Side-chain edits in a minibinder against a DUF3261 protein

The target was a DUF3261 domain-containing protein from Gammaproteobacteria.

Target sequence, possibly one domain of the protein: MRYLLPAMLCLLSGCSLFSPAPDLPPALALLPPSEGPAPVLLKQTVAMEAQGERFQFLVVSRFDAKQARLVALMPTGQQLTALEYDGTYLQQSVAVPLELPGRAILATIQFALWPQASVRKHYPAVQGWTLRLEANRRQLWHHGARFLDIVQEVDTTRVRNYPGEYQVIIKTLEQKDLEQ

Starting minibinder sequence: SNLPSFAAVMLAKAILTIAIIRDRIENRGISPDEPETRALIEEAERMYRLLKRHYGDDFIDLLRRAVQ

The two are predicted to dock like this:
């Protein structure tokens, strides 16, 4: 009797095997702005590379204790998207009628830039995360599979996203420390 | 349809690039041979090839709707 119910549940689970959702990568954590770096304005070029192609953006970011703001611009100056996160709500605007993965974009930037203490707090092992955080390198695994590998060089940050099969090269053109 | 993160960003960039090209030519009267406009066209062609490989017919339909 006991094995009939588990067997039937397995057969009903065959419906999920029949049209399985692909194993999507887990969502990256959004980190509170209050745990972020000292208030700063960043102007950066971002090159996104995948499948032998390279595409560039200009990114202007403002981080302070109350908000994380990011604007991605075309090299010609037109705004492609803007992200604003206050610790609770993420707001996104996009210049075209599409939804972008704004949470993933911001969370990746925060993983690269937030203090290591904030990263450790929000990527707990109980959720399958493993971290290796060094002075110039940050690595993330989920259930033993590589997720992110971030290498910081002088003015260049290299990001490899393993589930997404892409990399990003970030070059800082200007950093302005904000004093309050 | 759910687009991969990389492809969604590239599709948005492609659509905006095409809109910029059309505005320059159709509304502002700039020649397609003007160097900056030509560079935009060449970039749009690169993005088109990449996105066509990813999406096939779905991308073509999305692109047609977005640039009308």
């Amino acid at each position: 009797m006991r094995y009939l119910l588990p067997a039937m549940l397995c057969l009903l689970s065959g419906c999920s095997l029949f049209s399985p959702a692909p194993d999507l990568p887990p969502a990256l954590a959004l980190l509170p702005p209050s745990e972020g770096p000292a208030p700063v304005l960043l102007k950066q070029t971002v090159a996104m590379e995948a499948q032998g192609e390279r595409f560039q953006f200009l990114v202007v970011s403002r981080f302070d204790a109350k908000q994380a703001r990011l604007v991605a611009l075309m090299p010609t100056g037109q705004q492609l998207t803007a992200l604003e996160y206050d610790g609770t709500y993420l707001q996104q605007s996009v210049a075209v009628p599409l939804e972008l993965p704004g949470r993933a974009i911001l969370a990746t930037i925060q993983f690269a830039l937030w203090p290591q203490a904030s990263v450790r707090k929000h990527y707990p092992a109980v959720q399958g995360w493993t971290l290796r955080l060094e002075a110039n390198r940050r690595q993330l695994w989920h259930h033993g599979a590589r997720f992110l590998d971030i290498v910081q060089e002088v003015d260049t940050t290299r990001v490899r996203n393993y589930p997404g099969e892409y990399q990003v090269i970030i070059k800082t053109l200007e950093q302005k420390d904000l004093e309050q | 349809s759910n687009l991969p993160s990389f492809a969604a960003v590239m599709l948005a960039k492609a659509i905006l690039t095409i809109a910029i090209i059309r505005d320059r030519i159709e509304n502002r009267g700039i020649s397609p041979d003007e160097p900056e406009t030509r560079a935009l066209i060449e970039e749009a062609e690169r993005m088109y090839r990449l996105l066509k490989r990813h999406y096939g017919d779905d991308f073509i339909d999305l692109l047609r709707r977005a640039v009308q």

Nothing here was measured; every structure and outcome was computed.

The first candidate, p.Phe6Ala, was predicted to weaken binding greatly relative to the starting design. In the binder's first helix, Phe6 had rested against target Met48, Ala50 and Tyr166. With only a methyl group in place of the ring, the binder could not be placed reliably, which suggested that the ring was an anchor. The starting design remained the template, the best design so far and the basis for the next edit.

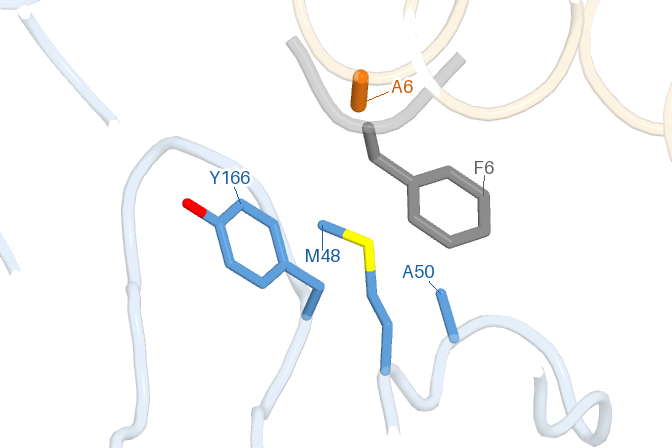
The p.Phe6Ala variant laid onto the template's pose, with the old side chain gray, the new one orange, and target Met48, Ala50 and Tyr166 blue. Only one of the repeated predictions is pictured each time, with dashes for its possible hydrogen bonds; only those that persist from model to model count as bonds in the text.

In the second helix, p.Leu50Ala was strongly favored by the calculation. Leucine had touched target Gln51, Glu53 and Phe55, whereas alanine touched only Glu53. The binder shifted: its Arg53 formed a salt bridge with target Glu53, its Phe6 reached that same glutamate, and its Ser5 moved from target Pro101 to Tyr166. The bulky leucine may have prevented a better overall fit. This candidate became the template.

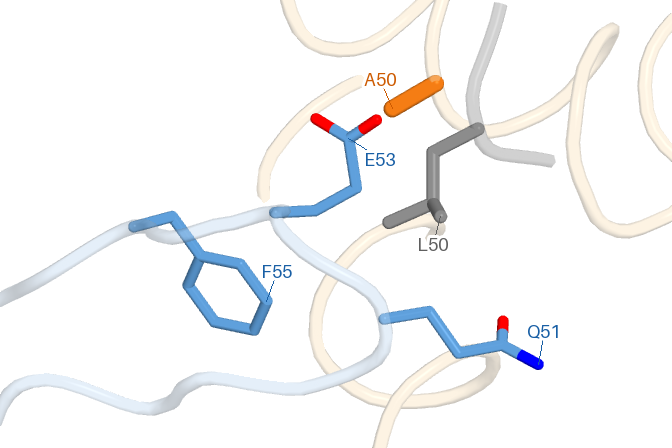
The p.Leu50Ala edit beside target Gln51, Glu53 and Phe55.

The edit p.Leu16Met was heavily disfavored. Leu16, in the first helix, had nestled against target Met74, Leu80 and Ala95, and the methionine variant had no dependable binding orientation. Both side chains are hydrophobic, so this patch probably depended on leucine's branched shape, which a longer, more flexible chain would imitate poorly.

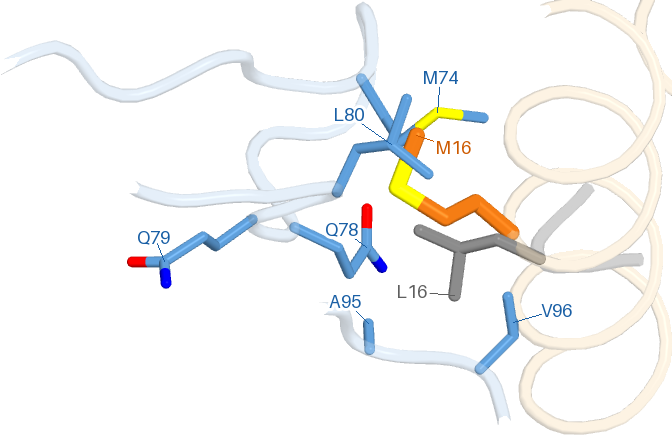
The p.Leu16Met variant laid onto the template's pose, near target Met74, Gln78, Gln79, Leu80, Ala95 and Val96.

With p.Ser5Pro, binding was predicted to strengthen. Proline lay against target Tyr166, just as serine had. Elsewhere, binder Tyr55 took over from His54 in hydrogen bonding to target Gln51, and binder Ala66 met target Pro97. Proline restricts the backbone and is often tolerated at the start of a helix, so it may have steadied this end of the first helix. The edit joined p.Leu50Ala in the template.

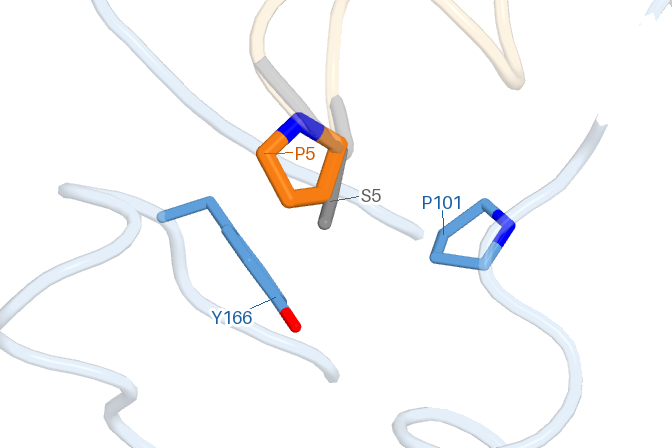
The p.Ser5Pro edit with target Pro101 and Tyr166.

Predicted binding was essentially unchanged by p.Val9Ile. Isoleucine preserved the contacts that valine made from the first helix to target Met48, Phe55 and Phe57, and also reached Ile105. This hydrophobic patch apparently had room for another carbon but no need of it, and the template kept valine.

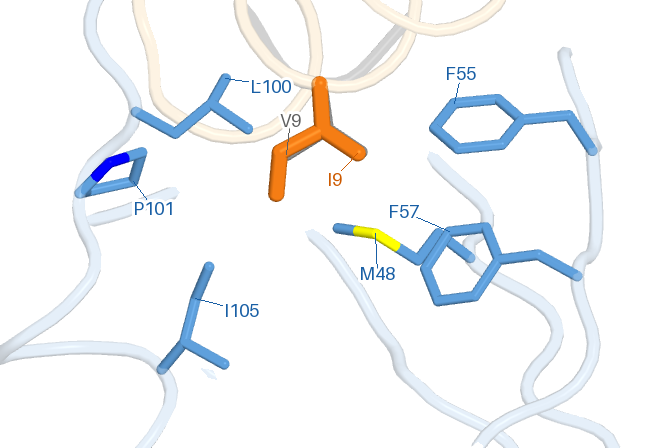
The p.Val9Ile edit among target Met48, Phe55, Phe57, Leu100, Pro101 and Ile105.

The next candidate, p.Tyr55Gln, was disfavored by the calculation. The tyrosine, in the second helix, had hydrogen bonded to target Gln51, which the new glutamine only grazed. Glutamine can also form hydrogen bonds, but it may have lacked the reach and rigidity to make this one.

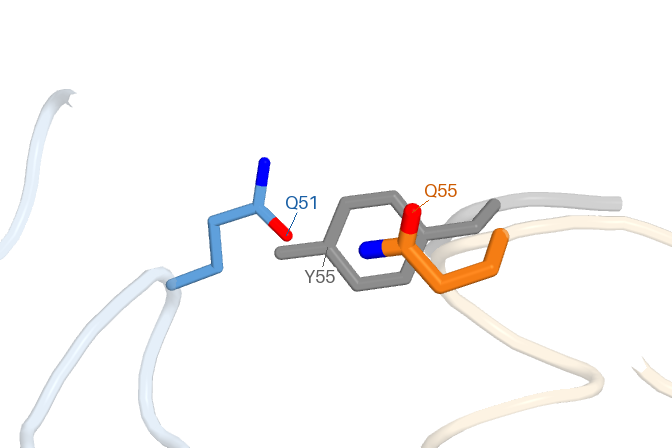
The p.Tyr55Gln edit next to target Gln51.

Back in the first helix, p.Ile20Lys was predicted to weaken binding sharply. Isoleucine had contacted target Met74 and Gln78, while lysine retained only Gln78. Binder Lys13 also lost its hydrogen bond to the backbone of target Gln56, and binder Phe6 and Leu16 parted from target Tyr166 and Ala95, respectively. New contacts from binder Ser1 to target Glu99 and from binder Ile15 to target Leu98 did not compensate. A charged side chain was probably a poor neighbor for the target's nonpolar Met74.

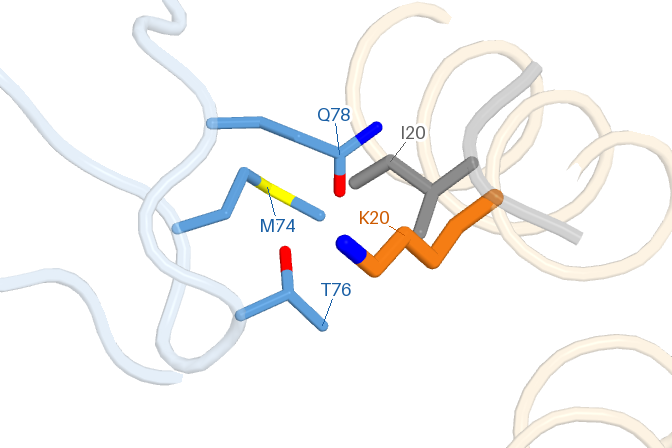
The p.Ile20Lys edit near target Met74, Thr76 and Gln78.

The second-helix edit p.Leu40Phe was strongly disfavored. Either side chain touched target Thr76, but with phenylalanine the hydrogen bond from binder Lys13 to target Gln56 disappeared. Binder Ile20 also lost target Met74, and binder Ala66 lost target Pro97. The larger, rigid ring seemed to keep its local contact at the expense of the fit elsewhere.

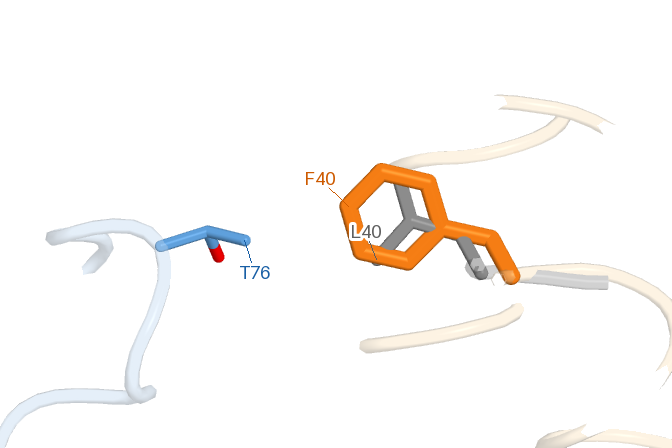
The p.Leu40Phe edit beside target Thr76.

Applied to the template carrying Pro5 and Ala50, p.Phe6Ala was again predicted to weaken binding, though less severely than in the starting design. Here the ring had spanned target Met48, Glu49, Ala50, Glu53, Phe55 and Tyr166. Alanine reached only Met48, and the hydrogen bond from binder Tyr55 to target Gln51 was lost too. The improved template may have cushioned the loss of the ring.

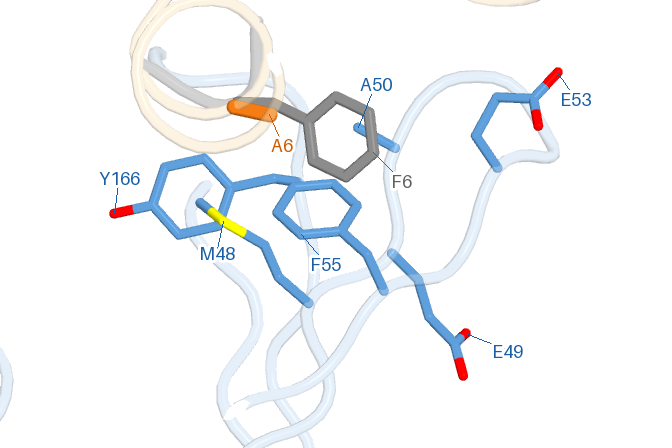
The p.Phe6Ala edit with target Met48, Glu49, Ala50, Glu53, Phe55 and Tyr166.

For p.Pro5Trp, the calculation predicted much weaker binding. Proline had touched only target Tyr166, and tryptophan added Met48, Pro101 and Ile105. However, the neighboring binder Phe6 lost target Tyr166, and binder Ala66 left target Pro97. The indole may have crowded the anchor while giving up proline's backbone restraint, so a wider footprint for one residue did not make a better interface.

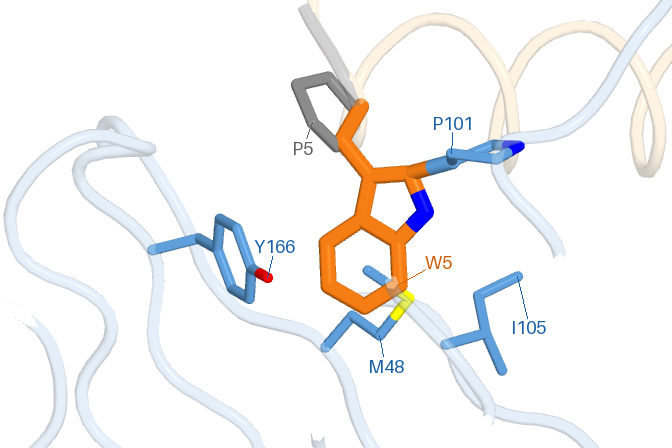
The p.Pro5Trp edit among target Met48, Pro101, Ile105 and Tyr166.

The candidate carrying p.Ile20Glu was disfavored. Glutamate abandoned target Met74 and Gln78 for Thr76, although binder Leu16 gained a backbone hydrogen bond to target Gln78 and a contact with target Val96. The penalty was smaller than with lysine, but both charges fared worse than isoleucine, pointing to the lost hydrophobic contact with target Met74 as a likely shared cause.

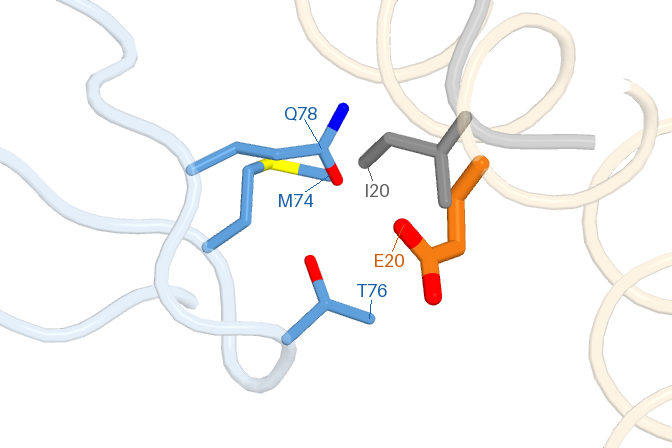
The p.Ile20Glu edit near target Met74, Thr76 and Gln78.

One position earlier in the first helix, p.Ala19Leu was predicted to strengthen binding. Alanine had made no consistent contact with the target, and leucine merely brushed target Val96, while binder Leu62 gained a contact with target Leu98. Extra hydrophobic bulk near this target loop may have helped, but such small changes did not fully explain the gain. The template now carried Leu19 as well.

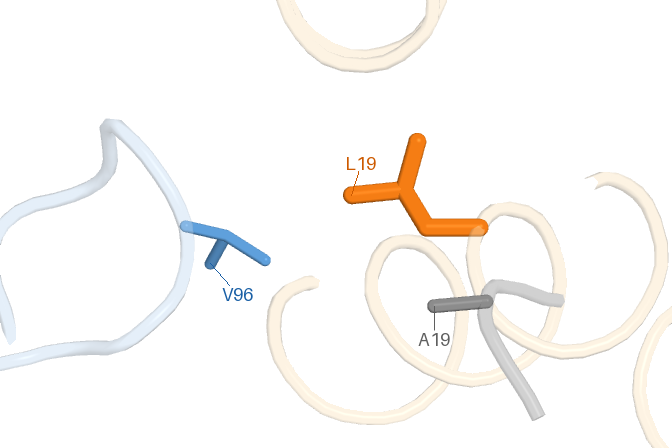
The p.Ala19Leu edit beside target Val96.

The edit p.Ala8Gln was neither favored nor disfavored. In the first helix, alanine had skimmed target Leu98, Glu99 and Leu100, and glutamine made similarly light contact with Leu98, Leu100 and Pro101. The position appeared to lie on a tolerant rim of the interface, and alanine stayed.

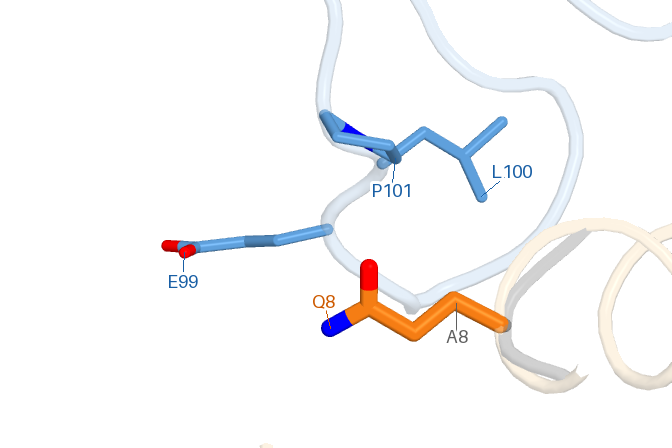
The p.Ala8Gln edit with target Glu99, Leu100 and Pro101.

In the third helix, p.Phe59Ala left predicted binding about the same and was not carried forward. Neither side chain engaged the target consistently. The contact between binder Leu62 and target Leu98 vanished without evident cost, which cautioned against crediting it for the effect of p.Ala19Leu.

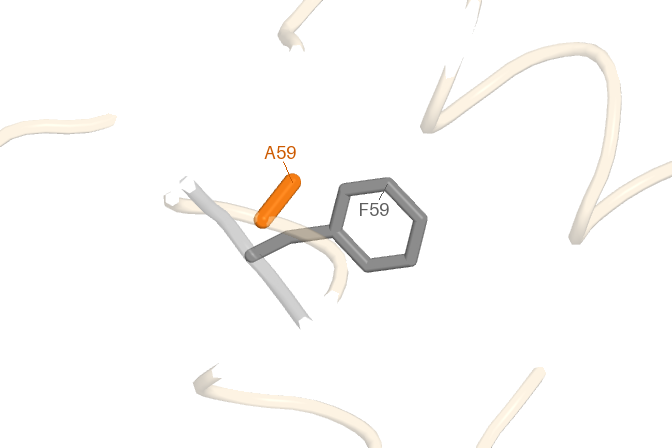
The p.Phe59Ala edit, with no target residue close enough to be drawn.

The candidate with p.Phe6Glu was strongly disfavored by the calculation. Phenylalanine had covered the patch around target Met48, Phe55 and Tyr166, whereas glutamate left the binder without a reliable placement. Burying a charge there would probably be costly, and target Glu49 and Glu53 may have repelled it. Like alanine, it lacked the ring's broad nonpolar face.

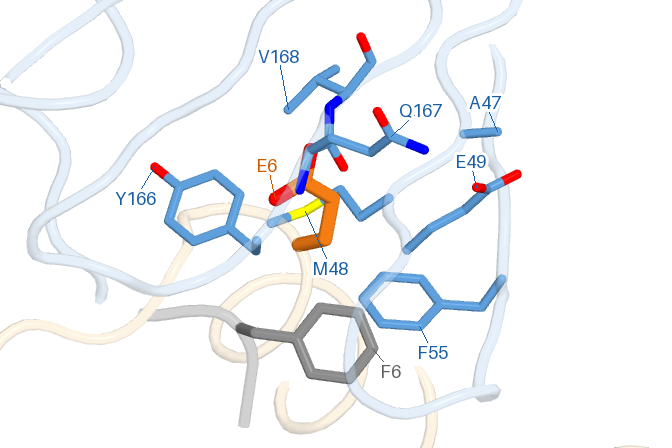
The p.Phe6Glu variant laid onto the template's pose, near target Ala47, Met48, Glu49, Phe55, Tyr166, Gln167 and Val168.

The best design overall combined p.Ser5Pro, p.Ala19Leu and p.Leu50Ala. It was strongly favored over the starting design, and its interface was predicted with confidence.

Final sequence: SNLPPFAAVMLAKAILTILIIRDRIENRGISPDEPETRALIEEAERMYRALKRHYGDDFIDLLRRAVQ

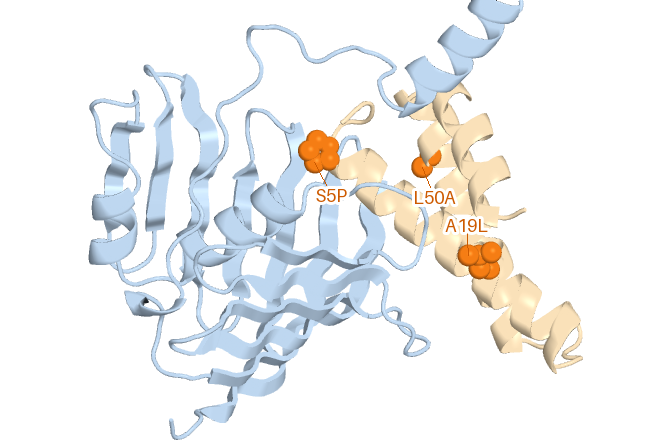
The whole final complex, with the target pale blue, the binder pale orange, and the side chains of binder Pro5, Leu19 and Ala50 as orange spheres.

Against this target, the predictions favored an interface carried mainly by the hydrophobic face of the binder's first helix. They preferred an aromatic ring at position 6 against target Met48, Phe55 and Tyr166, valine or isoleucine at 9, and branched aliphatic side chains at 16 and 20 around target Met74. Proline at 5 and leucine at 19 supported that face. In the second helix, they favored leucine at 40, tyrosine at 55 and a small residue at 50, with binder Arg53 and His54 making polar contacts in the region of target Gln51 and Glu53.

The predictions argued against alanine or glutamate at binder position 6, methionine at 16, either charge at 20, and bulky aromatics at 5 or 40. The hydrogen bond from binder Lys13 to the backbone of target Gln56 also looked worth preserving, since both edits seen to break it were strongly disfavored, although no candidate tested it alone.